The target is a putative PIN family toxin component of a toxin-antitoxin system from Betaproteobacteria.

Target sequence: MLRLVLDTNVVLDLLYWNDPAAIPLQLGLDCGAARLLCDAACLEELRRVLRLTRFGLDEPAQARLWQRYRDTCEPVATPPAPSHPLPRCKDPDDQKFLELAFAGVADLLVTKDKALLALARRRKALGRLAIVTPAEAGLRLAPAFRPDATETAA

Starting nanobody, numbered sequentially along the chain: QVQLQESGGGLVQAGGSLRLSCAASGRTSSIISMGWFRQAPGKEREFVATIYLGGGYTYYTDSVKGRFTISRDNAKNTVYLQMNSLKPDDTAVYYCAAKEELLKRIPLESSYDYWGQGTQVTVSS

All structures and binding outcomes here were predicted by computation rather than measured.

## Trial 1: I51R + L103Y

The binder's I51, in CDR2, had no steady target contact. L103, in CDR3, lay against the target's R68 and Y69 and formed a backbone-to-backbone hydrogen bond with its L14. For the I51R + L103Y variant, the predicted affinity declined. The complex could not be modelled reliably, and neither mutation could be singled out.

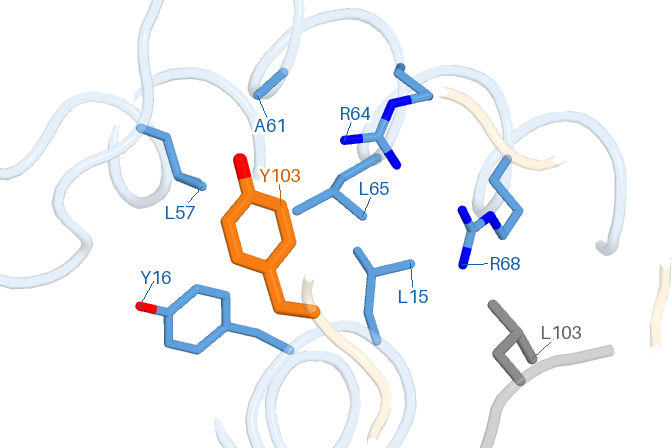
L103Y overlaid on the parent's pose near the target's L15, Y16 and R68, with the old side chain gray, the new one orange and target residues blue. Each close-up shows one of several predicted models, with close polar atoms joined by dashes; only those that persist from model to model count as bonds in the text.

## Trial 2: L102I

L102, in CDR3, nestled among the target's L14, N18, A22, I23 and Q26, its backbone hydrogen-bonded to N18. L102I presumably made the binder inferior to the parent sequence. No dependable pose emerged. Isoleucine matches leucine in size but branches closer to the backbone, so shape probably mattered here.

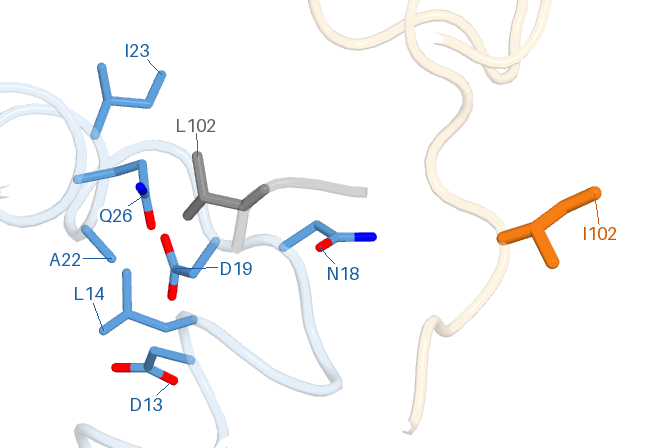
L102I overlaid on the parent's pose near the target's L14, N18, A22, I23 and Q26.

## Trial 3: G56S + L102R

G56, in CDR2, made no lasting contact, while L102 sat between the target's L14 and I23. For this variant, we expected weaker binding than the parent's. Its placement was uncertain. A long, charged arginine may suit that partly hydrophobic site poorly, though G56S could also have contributed.

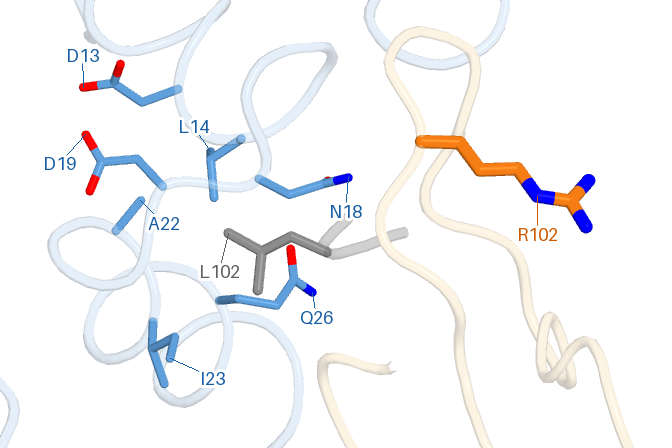
L102R overlaid on the parent's pose near the target's L14, N18 and I23.

## Trial 4: Y52I + L102Y

Y52, in CDR2, rested on the target's I23 and L27 and hydrogen-bonded to its D30, while L102 touched the same I23. The short version for this pair was likely worse binding. No trustworthy complex was obtained. Removing a ring at 52, crowding the site at 102, or both could have been responsible.

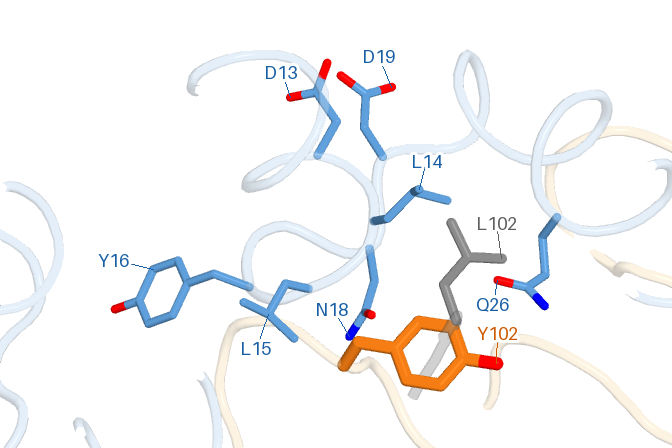
L102Y overlaid on the parent's pose near the target's L14, N18 and Q26.

## Trial 5: L108S

L108, in CDR3, had no consistent contact with the target. For the L108S variant, the predicted affinity held roughly steady. Serine made no contact either. L103 gained the target's L15 and a backbone hydrogen bond to Q26, while L102 lost A22 and I23, shifts that may have offset each other. The mutation was not kept.

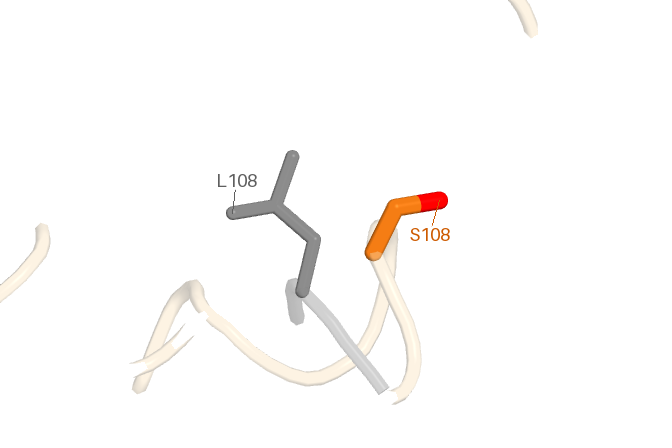
L108S, with no target residue close enough to be drawn.

## Trial 6: Y52L

This mutation alone replaced the tyrosine touching the target's I23, L27 and D30. Y52L presumably left the binder inferior to the parent. The pose became unreliable. Leucine is hydrophobic but lacks tyrosine's broad ring and hydroxyl, so hydrophobicity alone seemed insufficient.

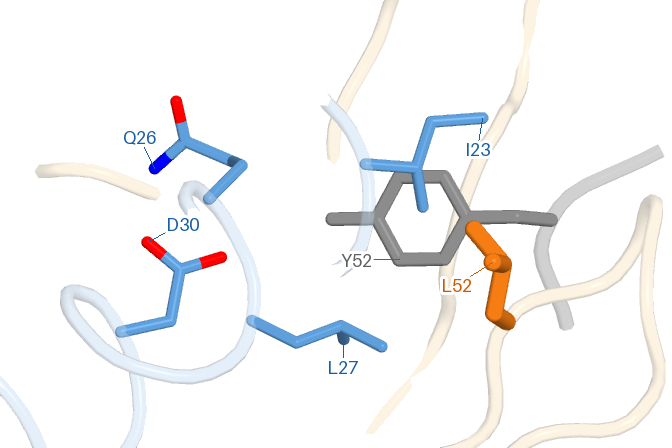
Y52L beside the target's I23, Q26, L27 and D30.

## Trial 7: E101A

E101, in CDR3, formed a salt bridge with the target's R68. For E101A, we expected binding to be weaker than the parent's. The variant could not be placed with confidence. Alanine is short and nonpolar, and probably left the arginine without a hydrogen-bonding partner.

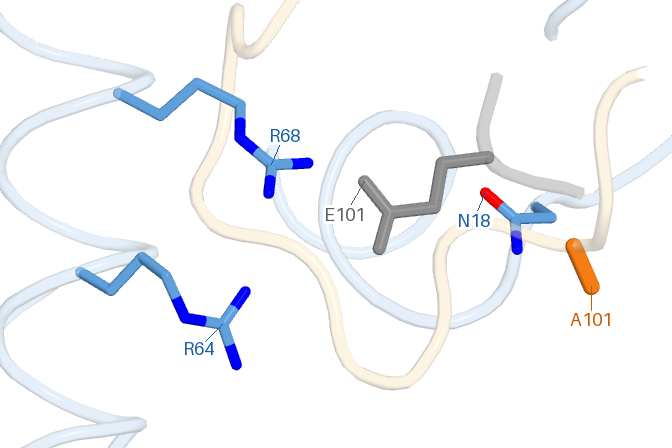
E101A overlaid on the parent's pose near the target's N18, R64 and R68.

## Trial 8: R105K

R105, in CDR3, held a positive charge close to the target's similarly charged R68. In short, R105K likely gave worse binding. No convincing pose was found. Lysine preserves the charge, and the known contacts did not explain the decline.

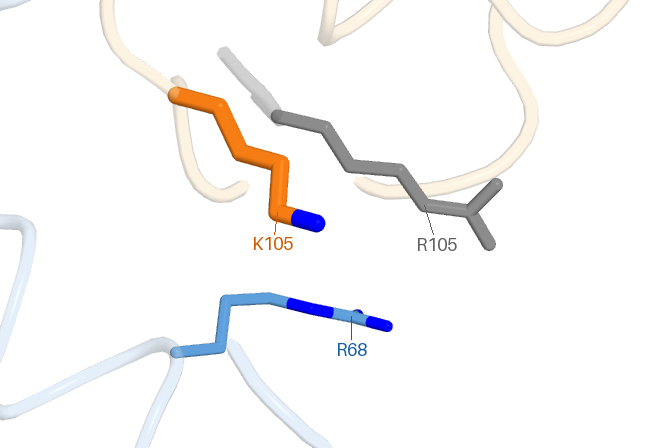
R105K beside the target's R68.

## Trial 9: G54A

G54, in CDR2, only grazed the target's P20 and I23. For the G54A variant, the predicted affinity improved. The new methyl group settled against P20, although Y57 lost contact with the target's F145. Filling a small gap with nonpolar surface probably helped. G54A entered the parent sequence.

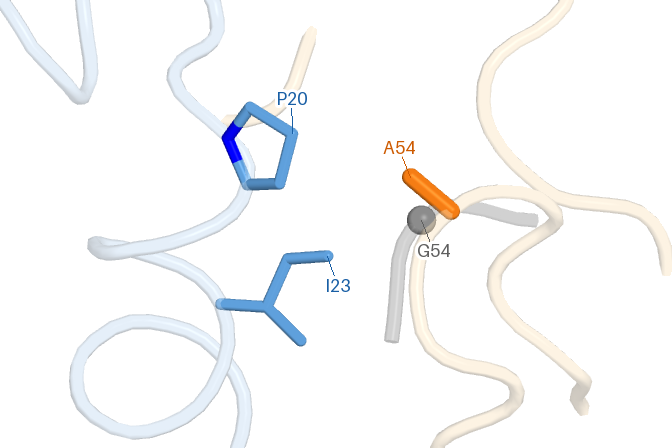
G54A beside the target's P20 and I23.

## Trial 10: E101Q + L108S + E109P

In CDR3, E101 lay against the target's R68 in a salt bridge, L108 brushed the target's D30, and E109 had no steady contact. Together, the mutations presumably made the binder far superior to the parent, and all were carried forward.

Q101 hydrogen-bonded to R68, while S108 and P109 stayed off the target. L103 gained the target's L15, and the I106 backbone bonded to D30. K104 replaced R105 as the positive charge near R68. Given the alanine result, position 101 seemed to need a polar partner for R68, though not necessarily a charged one. Proline may also have steadied the loop, but the gain could not be assigned to one mutation.

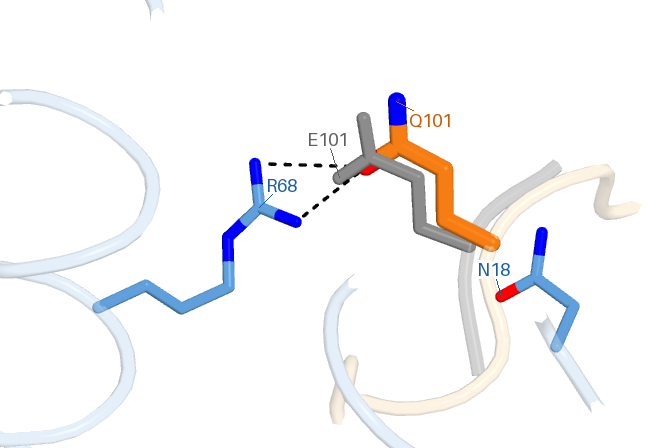
E101Q beside the target's N18 and R68.

## Trial 11: P107K

P107, in CDR3, leaned on the target's D30. For P107K, we expected stronger binding than the parent's. Lysine touched D30 only lightly and formed no salt bridge, so direct contacts did not account for the gain. A positive charge near the aspartate, or a freer backbone, may have helped. P107K was retained.

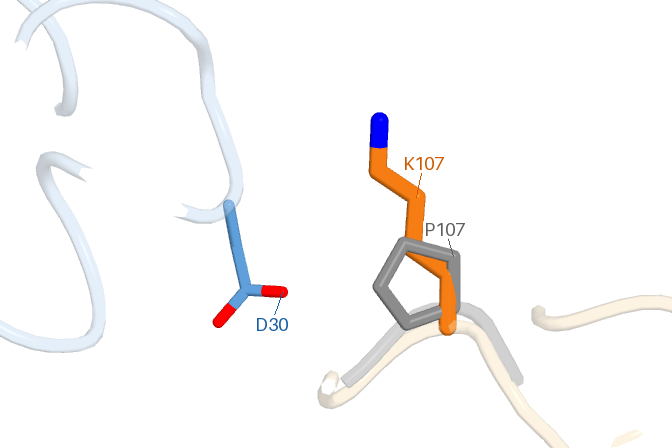
P107K beside the target's D30.

## Trial 12: R105P + I106A

R105 now just skimmed the target's Q26 and D30. Its neighbor I106 pressed against D30 and hydrogen-bonded to it through the backbone. The short version for this pair was likely better binding, and both mutations joined the parent sequence.

P105 remained at the fringe, and A106 kept the backbone bond. The binder's Y59 lost the target's F145 but moved against D30 and hydrogen-bonded to its backbone. A smaller residue at 106 may have made room for Y59, and proline may have favored a useful loop shape, but the effects were not separated.

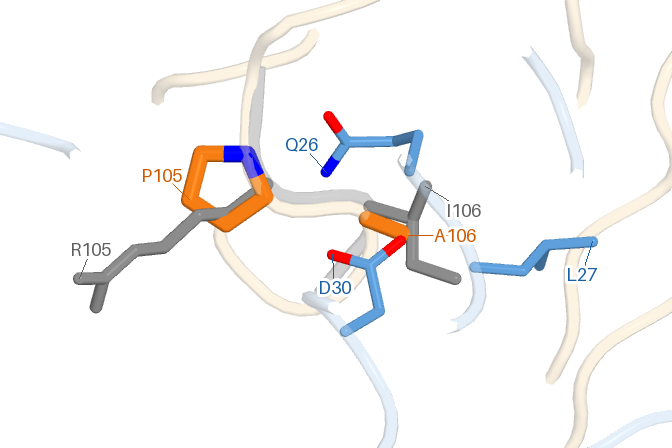
R105P + I106A beside the target's Q26, L27 and D30.

## Trial 13: I31L + L103F + A106L

The binder's I31, in CDR1, had no steady contact. L103 touched the target's L14, L15 and Y69, and the A106 backbone bonded to D30. For this variant, the predicted affinity stayed about level, and the parent was unchanged.

L31 remained off the target. F103 additionally reached the target's L29, L36, R68 and T72, but exchanged the backbone bond to L14 for one to R68. L106 lay against D30, while Y59 lost its hold there, consistent with competition for space. Gains and losses may have cancelled.

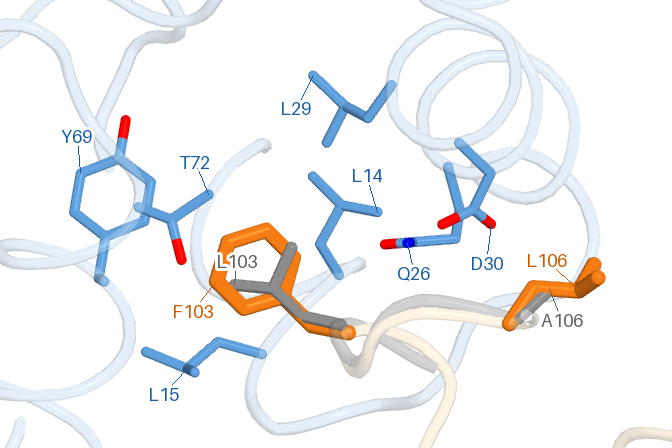
L103F + A106L beside the target's L14, L15, L29, D30, Y69 and T72.

## Trial 14: L102F

L102 still occupied the site lined by the target's L14, N18, A22, I23 and Q26. L102F presumably made the binder inferior to the parent.

Phenylalanine lost A22, and its backbone bonded to the target's R68 instead of N18. The backbone bonds from L103 to the target's L14 and from K104 to its Q26 disappeared. Y52 gained contacts with Q26 and D30, and Q101 leaned on R68, apparently without compensating. The ring probably displaced the loop, again suggesting a site suited to leucine's shape.

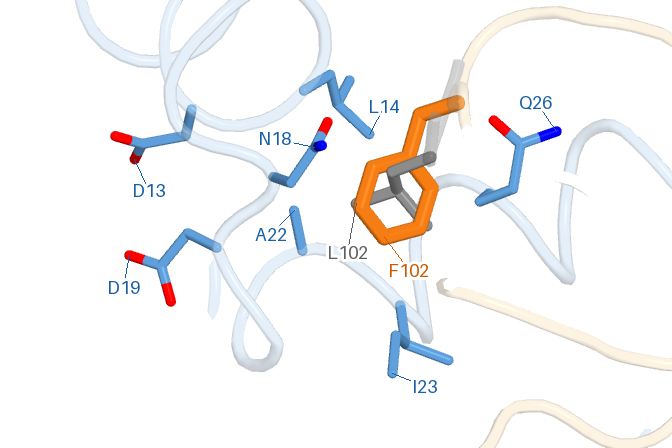
L102F beside the target's L14, N18, A22, I23 and Q26.

## Trial 15: Y52G + Y57F

Y52 covered the target's I23 and L27, while Y57, also in CDR2, spanned its I23, P24, L27, F145 and R146. For this variant, we expected far weaker binding than the parent's.

G52 scarcely reached I23, whereas F57 kept everything except R146. Y59 lost its hydrogen bond to the target's D30, and K104 no longer lay against R68. Losing the ring at 52 was the likelier cause, in line with Y52L, although Y57F was not tested alone.

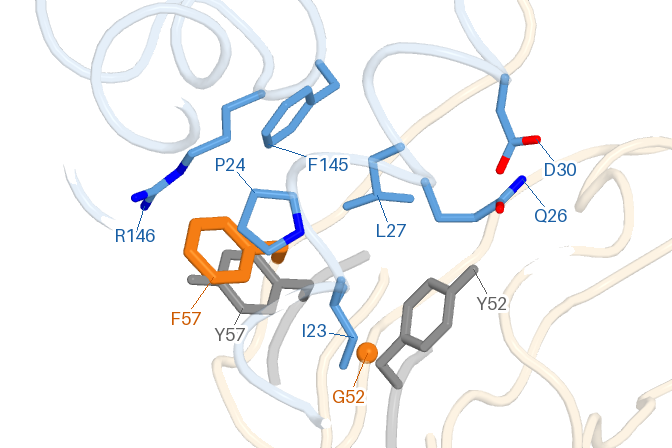
Y52G + Y57F beside the target's I23, P24, L27, F145 and R146.

## Trial 16: G55W + Q101T

G55, in CDR2, faintly touched the target's R146, and Q101 hydrogen-bonded to its R68. In brief, this pair likely gave worse binding, and it was not kept.

W55 reached the target's P20, but T101 made only glancing contact with N18 and R68. Threonine was probably too short to keep the hydrogen bond, which fits the alanine result, though the bulky tryptophan may also have carried a cost.

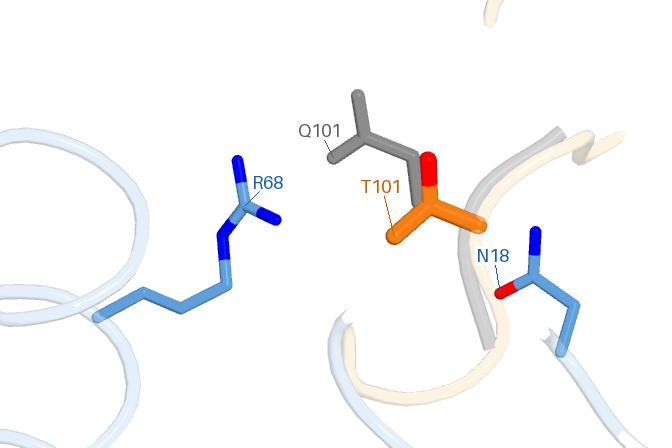
Q101T beside the target's N18 and R68.

## The resulting design and the target's preferences

The best design came from trial 12 and carried G54A + E101Q + R105P + I106A + P107K + L108S + E109P. It had a confidently modelled interface and was predicted to bind far better than the starting nanobody.

Final sequence: QVQLQESGGGLVQAGGSLRLSCAASGRTSSIISMGWFRQAPGKEREFVATIYLAGGYTYYTDSVKGRFTISRDNAKNTVYLQMNSLKPDDTAVYYCAAKEQLLKPAKSPSSYDYWGQGTQVTVSS

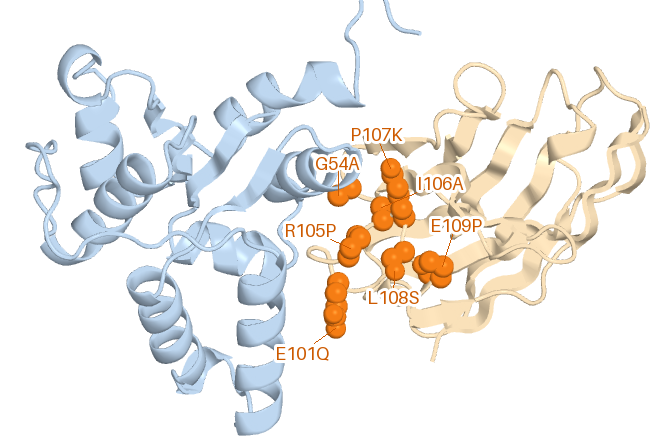
The whole final complex, with the target pale blue, the binder pale orange and side chains that differ from the start as orange spheres.

In CDR3, the predictions favored leucine at 102, between the target's L14, A22 and I23, and a hydrophobic residue at 103 against its L14, L15 and Y69. Position 101 appeared to need a polar side chain long enough to reach the target's R68, with glutamine in the best design. Backbone hydrogen bonds from 100, 102, 103, 104 and 106 anchored the loop to the target's N18, L14, Q26 and D30. Lysine was favored at 107, as was proline at 105 paired with alanine at 106. S108 and P109 were favored only in combination with Q101.

In CDR2, the predictions favored keeping tyrosine at 52 over the target's I23 and L27 and placing alanine at 54 against its P20. The tyrosines at 57 and 59 extended this surface toward the target's F145 and D30, respectively.

The modelled results argued against replacing L102, even with isoleucine, removing the ring at 52, shortening residue 101, or putting lysine at 105. Extra bulk that cost existing hydrogen bonds brought no predicted advantage.